# A nanobody against a DUF4398 domain-containing protein

The target was a DUF4398 domain-containing protein from unclassified Betaproteobacteria.

Target sequence: MISIFRRLTFIFLISQLTTISAFGQSDIQNRAESALAEARSLNEKARIGGARWIIAEEHLLAAEELVSNQLYSDGLETANKAIHFFTLGLKQKKEPLYEHR

Starting nanobody: QVQLQESGGGLVQAGGSLRLSCAASGILIGRDLLAWYRQTPGKQRERIAIITSSGKTNYVDSVKGRFTISRDDAKNTMYLQMNSLIPEDTAVYYCNLISFLGGEITHFWGRGTQVTVSS

Predicted complex (target, then binder):
């Protein structure tokens, strides 16, 4: 192996550590993005079913803004609130205990 | 400190157009959700349009295709273009800033501007 190749191998190892670190730091990012995906799915179901509450949509939109700005912890919490409110809206429509406008 | 000021309301004939403006002070709007609400006497405020910082919009069915929400973050201002107005659009229109820092949603409101659509 030539001297230049050994230096490139060292740079490659540093790049691998950076890549591994980027993947390894992503547990909260992955959880936030997964919660967003679930909230988006529930938003579509609620929209089609006429069961979408304004507060649920507000939380989804806020969670999308937070995640897009890499505020993953706040984004996860907000996405989970959206999921909760979408779920309540869909449950109320399916099992009405009182009228909802 | 946060203040929202609507302008551009008034009297207009059915079929006409208006453009509402909402100027913000005491906060930069660049990352907030922005919305327009309206209220008729004896009814609760209804959200009619919302826009994200990336420009994604949602509308209630009664205004979809006629109203357009937009934002100009450089001017710290949002807009509502209202076309094909009908008498049922007569209401007080409020601009709304939705802050969500810390995972908590907080609403800031303008004073409102009257829109009256005559037949």
């Amino acid at each position: 192996m030539i001297s230049i190749f050994r230096r490139l191998t060292f740079i490659f190892l540093i790049s691998q550590l950076t890549t591994i670190s980027a993947f390894g730091q992503s547990d909260i990012q992955n959880r936030a993005e997964s919660a967003l995906a679930e909230a988006r799915s529930l938003n579509e179901k609620a929209r089609i079913g006429g069961a979408r509450w304004i507060i649920a949509e507000e939380h989804l939109l806020a969670a999308e803004e937070l995640v897009s700005n890499q505020l993953y912890s706040d984004g996860l919490e907000t996405a989970n609130k959206a999921i909760h409110f979408f779920t309540l809206g869909l449950k109320q429509k399916k099992e009405p205990l009182y009228e909802h406008r | 400190q946060v203040q929202l000021q609507e302008s551009g309301g008034g009297l207009v004939q059915a079929g006409g157009s208006l453009r509402l403006s909402c100027a913000a002070s005491g906060i930069l709007i660049g990352r907030d959700l922005l919305a327009w609400y309206r209220q008729t006497p004896g009814k609760q405020r209804e959200r009619i349009a919302i826009i994200t910082s990336s420009g994604k919009t949602n509308y209630v069915d009664s205004v979809k295709g006629r109203f357009t929400i937009s934002r100009d973050d450089a001017k710290n201002t949002m807009y509502l273009q209202m076309n094909s107005l009908i008498p049922e659009d007569t209401a007080v229109y409020y601009c709304n800033l939705i802050s969500f820092l810390g995972g908590e949603i907080t609403h800031f409101w303008g004073r409102g501007t009257q829109v009256t659509v005559s037949s």

The site lay on a helical surface, where the target's L61, A62 and L66 sat among the acidic E57, E58 and E65, with H59 and K81 also within reach. The binder's L33 in CDR1 and I50 in CDR2 rested on L61, while its T52 and S53 hydrogen-bonded to E65. From CDR3, F100 covered the target's A62, E65 and L66, and I105 lay against E58 and H59. The framework's R47 formed a salt bridge with the target's E57.

Nothing here was measured: every structure and binding effect was a computational prediction. Each mutant was built from the best design so far, the incumbent, and compared with it. Substitutions are always in the binder, and numbering is sequential along each chain rather than by an antibody scheme.

## L33→N

We begin with L33→N, which was predicted to reduce binding. The leucine had packed on the target's L61 and A62, whereas the mutant had no reliable pose. A polar amide was probably a poor partner for that nonpolar patch.

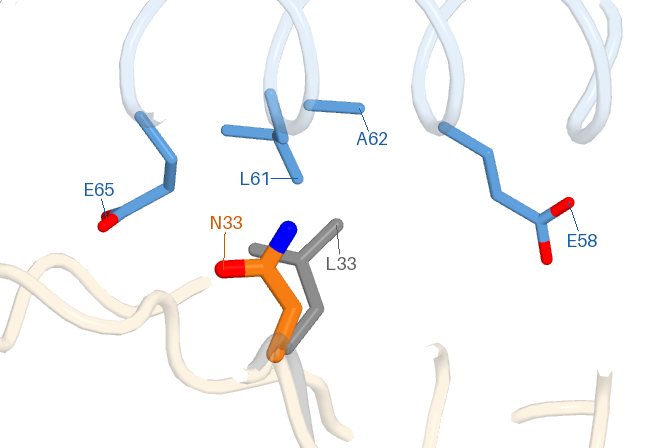
L33→N, overlaid on the earlier pose near the target's L61 and A62, with the old side chain gray, the new one orange and target residues blue. Throughout, dashed lines are the polar contacts of just the one model drawn; the discussion ignores those that don't recur across predictions.

## I105→Q

I105→Q made the binder a worse partner for the target in the prediction. Isoleucine had rested against the target's E58 and H59, and glutamine left the complex without a dependable placement. Even charged and polar residues have carbon-rich surfaces, and these may have preferred a hydrocarbon neighbour.

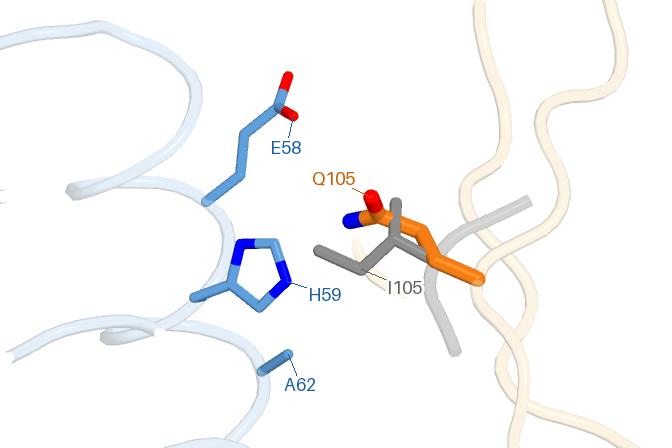
I105→Q, overlaid on the earlier pose near the target's E58, H59 and A62.

## L33→I

Within the binder, L33→I left predicted affinity about where it was. Isoleucine preserved the nonpolar character facing the target's L61 and A62, which may explain why it fared better than asparagine. Its pose was uncertain, however, so we could not say that the packing survived. Leucine stayed.

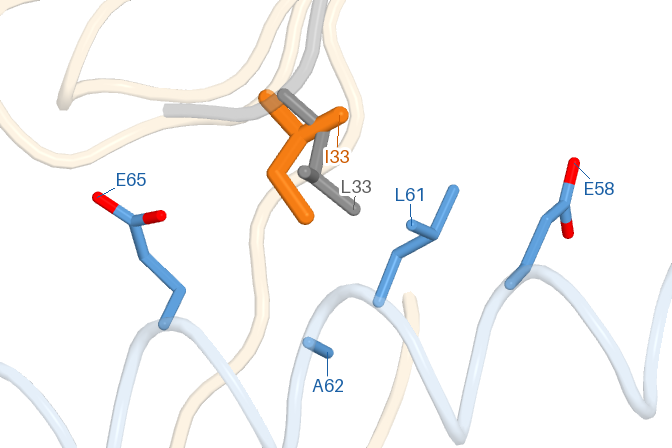
L33→I beside the target's E58, L61, A62 and E65.

## I105→L

The I105→L mutant was predicted to bind more strongly than the incumbent. Leucine packed on the target's E58 and H59, as isoleucine had, and moving the branch one carbon outward may have eased the fit. Elsewhere, the binder's R47 gained packing on the target's I54, while the binder's S53 lost its backbone hydrogen bond to E65. This mutant became the incumbent.

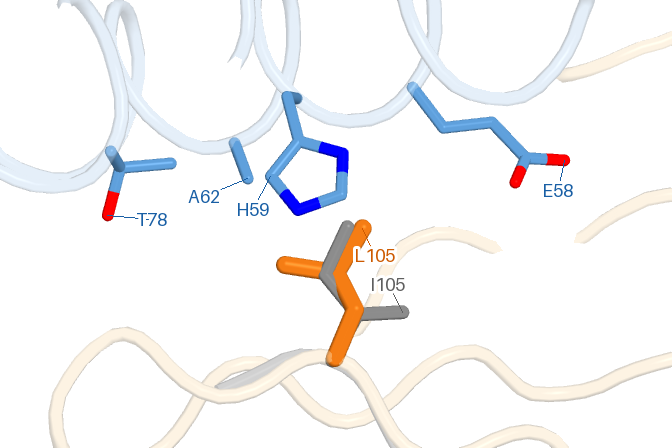
I105→L beside the target's E58, H59, A62 and T78.

## S53→V, G103→W and L105→S

Next came S53→V, G103→W and L105→S, together predicted to reduce binding sharply. No trustworthy pose emerged. Valine removed the hydroxyl that had bonded to the target's E65, tryptophan added bulk where the backbone had bonded to K81, and serine gave up most of the side chain that had covered E58 and H59. Any of these could have contributed.

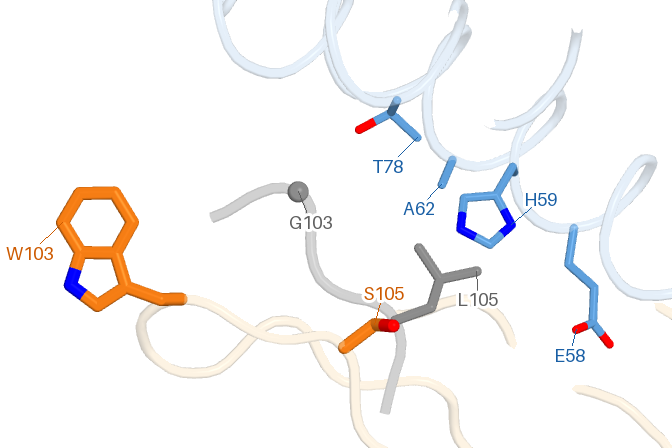
G103→W and L105→S, overlaid on the earlier pose near the target's E58, H59, A62 and T78.

## S54→G, I98→R and G102→H

Combining S54→G, I98→R and G102→H made the binder far worse by prediction. The binder's S54 had hydrogen-bonded to the target's E65, I98 had packed on E58, and G102 had grazed D74. The mutant could not be placed with confidence. Arginine near a glutamate might sound attractive, but it also needs room, and its effect could not be separated from the others.

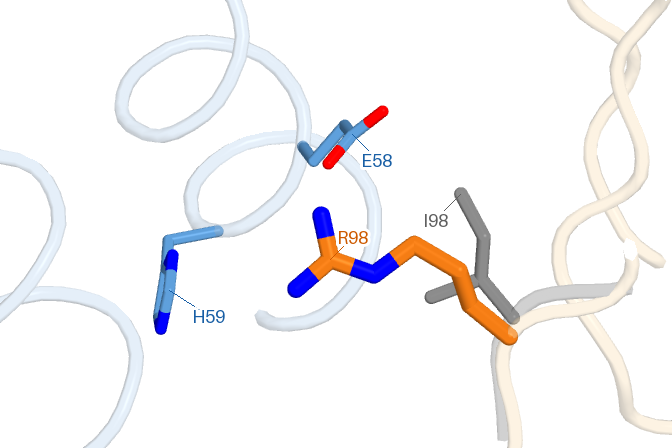
I98→R, overlaid on the earlier pose near the target's E58 and H59.

## E104→D

In CDR3, E104→D did not appreciably alter computed affinity. Both glutamate and the shorter aspartate formed a salt bridge with the target's K81, so side-chain length seemed to matter little while the charge remained. The incumbent kept E104.

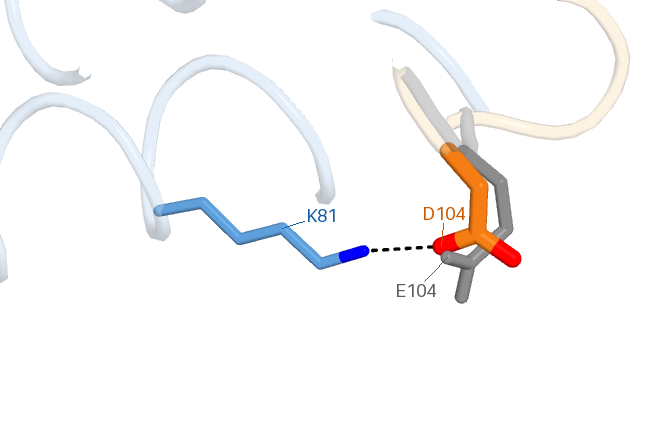
E104→D beside the target's K81.

## L33→M

The L33→M mutant appeared, in the model, to bind more strongly than the incumbent. Methionine retained the packing on the target's L61 and A62, and the binder's S54 gained a backbone hydrogen bond to E65. A flexible, unbranched nonpolar chain may have settled onto this patch better than either leucine or isoleucine. M33 was carried forward alongside L105.

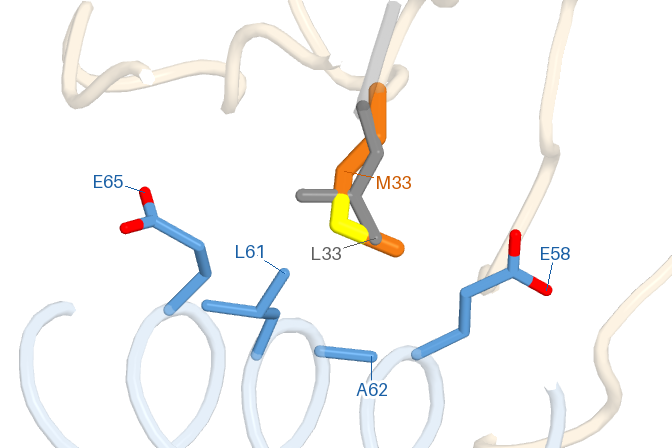
L33→M beside the target's E58, L61, A62 and E65.

## E104→L

For E104→L, the prediction was reduced binding. In this incumbent the glutamate only brushed the target's K81, and leucine did the same, so direct contacts did not explain the loss. Since aspartate had been tolerated, a negative charge near the lysine may have helped even without a steady salt bridge.

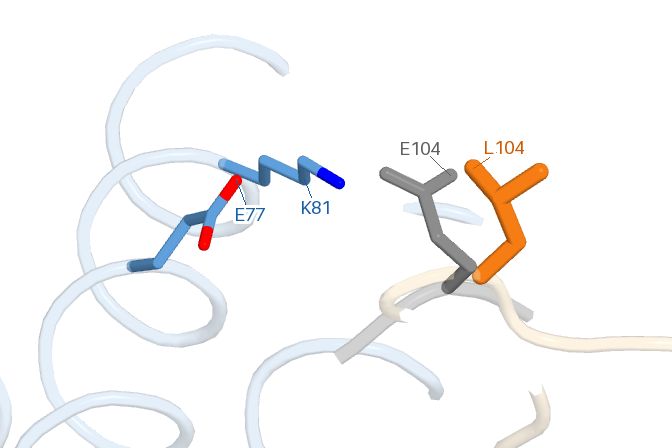
E104→L beside the target's E77 and K81.

## T52→N

T52→N in CDR2 made predicted binding much worse. Threonine had packed on the target's L61 and E65 and hydrogen-bonded to E65, while asparagine hardly reached either. The binder's F100 also lost its packing on A62 and E65. Threonine's compact pairing of methyl and hydroxyl apparently suited this boundary between nonpolar and acidic surface in a way the amide did not.

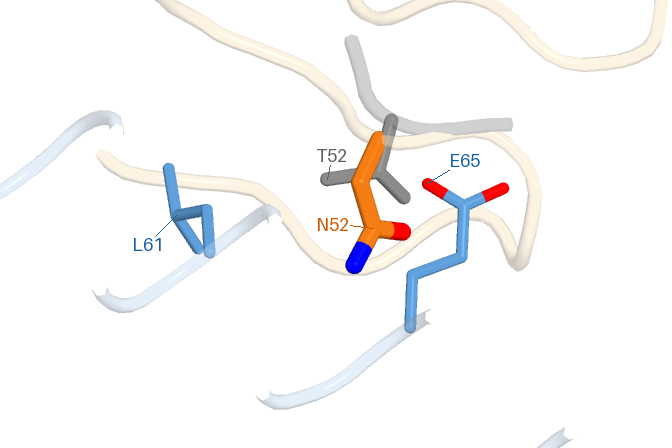
T52→N beside the target's L61 and E65.

## I50→F, F100→M and G103→D

Together, I50→F, F100→M and G103→D greatly decreased predicted affinity. The mutant had no credible pose. Phenylalanine added bulk against the target's L61, methionine replaced the ring over A62, E65 and L66, and aspartate brought a negative charge near the target's D74 and E77. Each was a plausible cost, but none was tested alone.

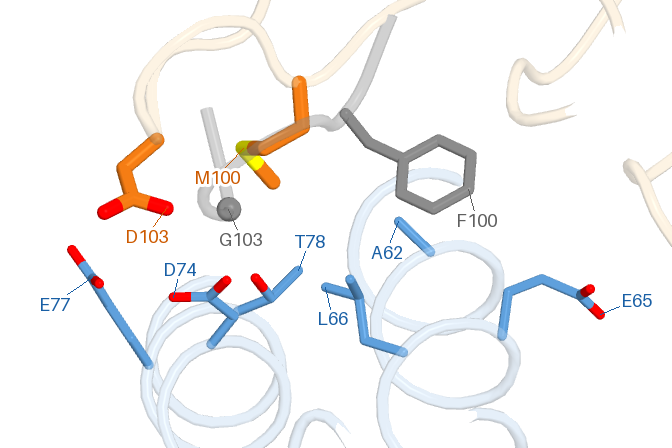
F100→M and G103→D, overlaid on the earlier pose near the target's A62, E65, L66, D74, E77 and T78.

## L28→T, N58→R and F100→Y

The mutant carrying L28→T, N58→R and F100→Y was predicted to bind more strongly than the incumbent. Position 28 had no lasting target contact before or after. The binder's N58 had hydrogen-bonded to the target's E57, which arginine only skimmed, though its charge may have suited the acidic surroundings. Tyrosine kept the ring packing on A62, E65 and L66, and the binder's M33 gained packing on the target's E58. No single substitution could claim the credit, and all three entered the incumbent.

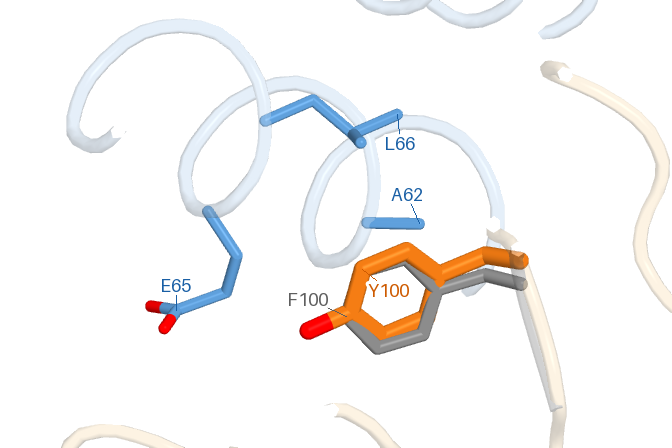
F100→Y beside the target's A62, E65 and L66.

## L101→G

With L101→G, we saw essentially no predicted effect on binding. The leucine had made no stable contact, and glycine came only into fleeting touch with the target's D74. This CDR3 side chain seemed dispensable, but the substitution was not kept.

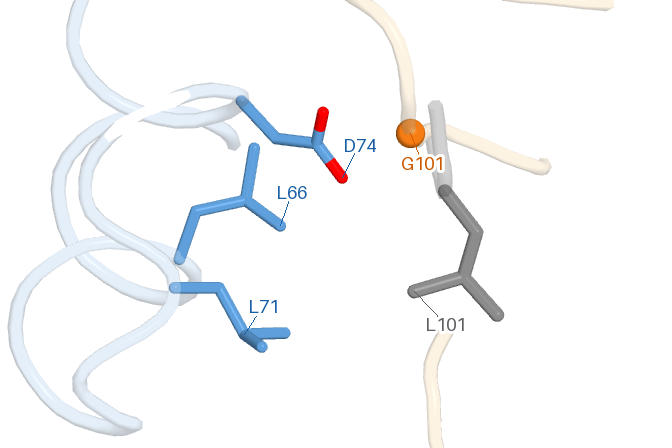
L101→G near the target's L66, L71 and D74.

## I29→S

I29→S made the binder neither better nor worse in the prediction. Neither residue at this CDR1 position held a contact with the target, which probably explained why a polar side chain was harmless here, unlike at position 33. I29 remained.

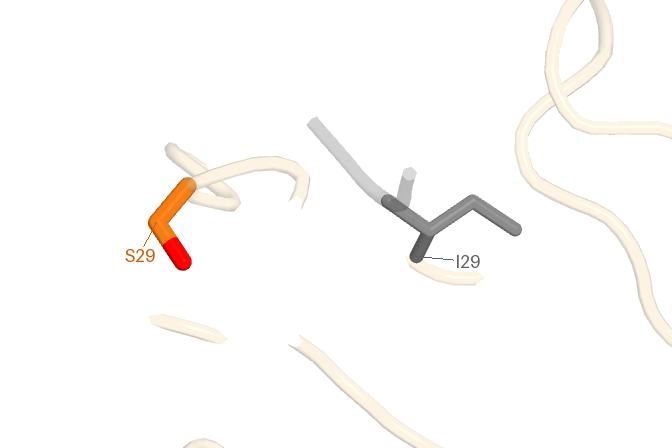
I29→S, with the old binder overlaid on the new pose and no target residue close enough to draw.

## G30→D

Also in CDR1, G30→D left computed affinity roughly unchanged. Neither glycine nor aspartate steadily engaged the target. The binder's M33 lost its packing on the target's E58, suggesting that this contact was not essential. The incumbent stood.

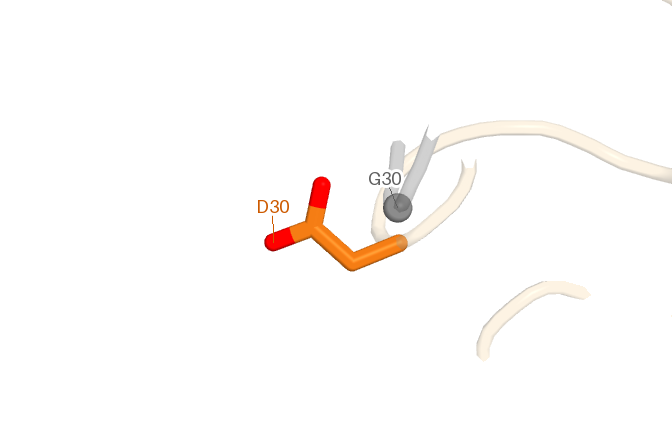
G30→D, with no target residue close enough to draw.

## Y100→T

The Y100→T mutant was expected to bind less strongly than the incumbent. Tyrosine had spanned the target's A62, E65 and L66, but threonine reached only A62. The smaller side chain presumably left too much of this surface uncovered.

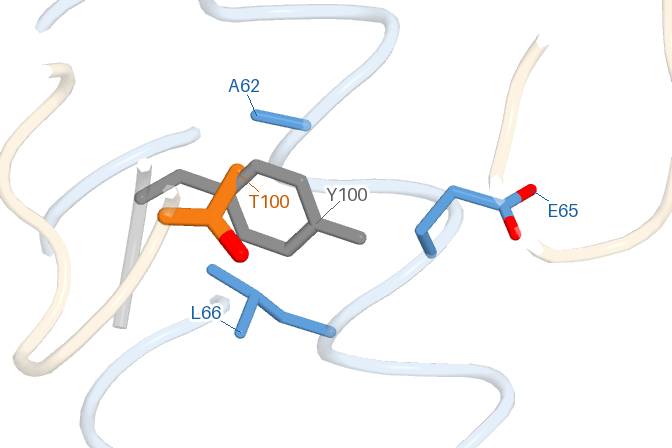
Y100→T beside the target's A62, E65 and L66.

## Y100→W

For Y100→W, the predicted result was weaker binding. Tryptophan kept the target's L66 but left A62 and E65, packing instead on D74, E77 and T78. The larger ring seemingly did not fit the original spot, and its more polar new surroundings did not compensate.

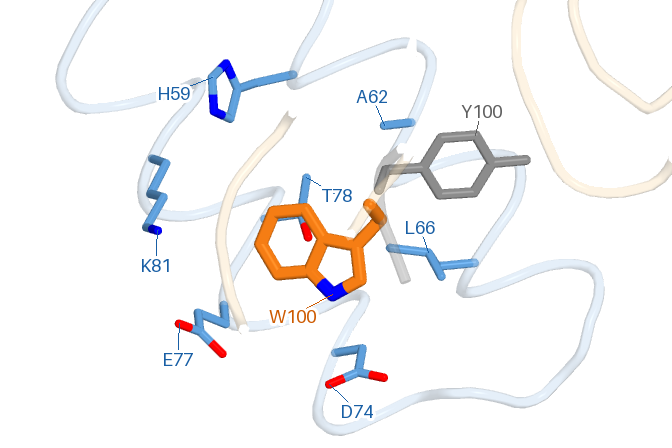
Y100→W beside the target's A62, L66, D74, E77 and T78.

## S53→I

S53→I made the binder worse according to the model. Isoleucine packed on the target's E65 but could not replace serine's hydrogen bond. The binder's Y100 also slipped off A62 and E65 and onto D74, while L105 picked up A62. Losing the hydroxyl and displacing the ring probably outweighed the new packing.

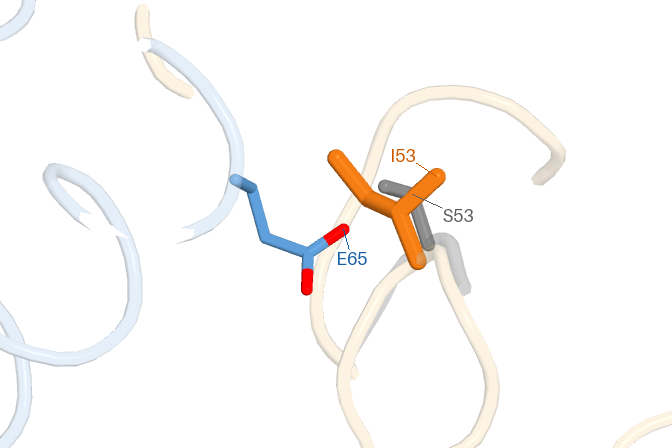
S53→I beside the target's E65.

## G103→S

Within CDR3, G103→S did not noticeably change predicted affinity. Glycine's backbone had hydrogen-bonded to the target's T78 and K81. Serine kept the K81 bond and lost the one to T78, while packing on D74 and E77 and hydrogen-bonding to E77. The exchange seemed about even, and glycine stayed.

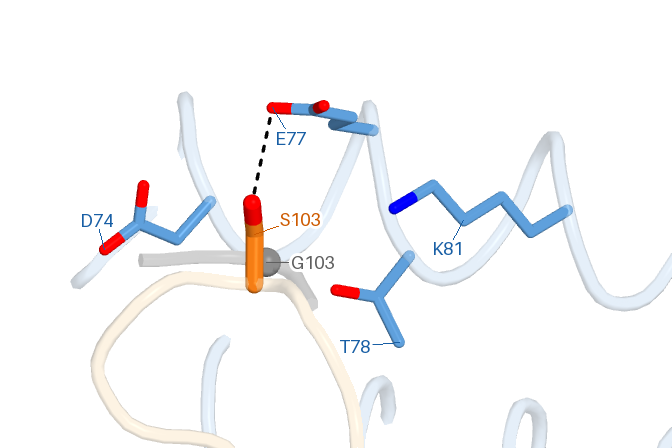
G103→S beside the target's D74, E77, T78 and K81.

## The overall best design

The best design carried L28→T, L33→M, N58→R, F100→Y and I105→L. It was predicted to bind far better than the starting nanobody, and its interface was modelled with confidence.

Final nanobody: QVQLQESGGGLVQAGGSLRLSCAASGITIGRDMLAWYRQTPGKQRERIAIITSSGKTRYVDSVKGRFTISRDDAKNTMYLQMNSLIPEDTAVYYCNLISYLGGELTHFWGRGTQVTVSS

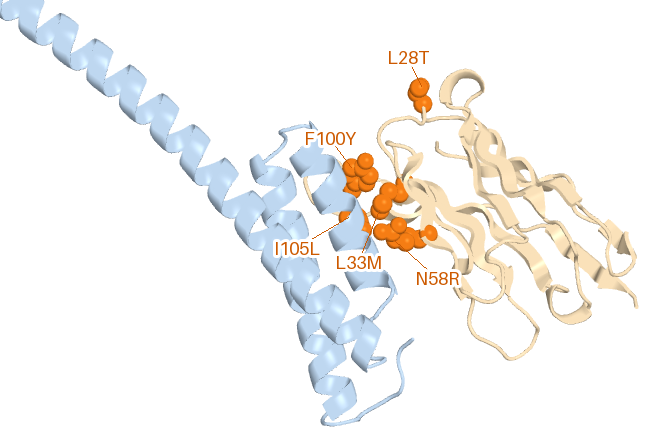
The final complex, with the target pale blue, the binder pale orange and side chains that differ from the start as orange spheres.

## What this target wanted

The predictions favored nonpolar side chains of the right shape at the centre. Methionine did best at binder position 33, over the target's L61 and A62, with the binder's I50 alongside. Leucine did best at 105, against the target's E58 and H59. Position 100 suited a single aromatic ring, tyrosine or phenylalanine, across the target's A62, E65 and L66.

Around that centre, the predictions favored small hydroxyl-bearing residues facing the target's E65: the binder's T52 packed there, while S53 and S54 supplied hydrogen bonds. Near the target's K81, glycine or serine served at 103 and an acidic residue at 104. In the final model, the binder's R47 also formed salt bridges with the target's E57 and E58, and its K56 with E64. The binder's Y37 and H107 hydrogen-bonded to the target's E58, and its I98 packed on it, though none of these supporting residues was varied alone.

The predictions argued against the polar amides tried at 33, 52 and 105, against isoleucine at 53 or leucine at 104, and against threonine or tryptophan at 100. The substitutions at 29, 30 and 101, which had little or no contact with the target, made little predicted difference.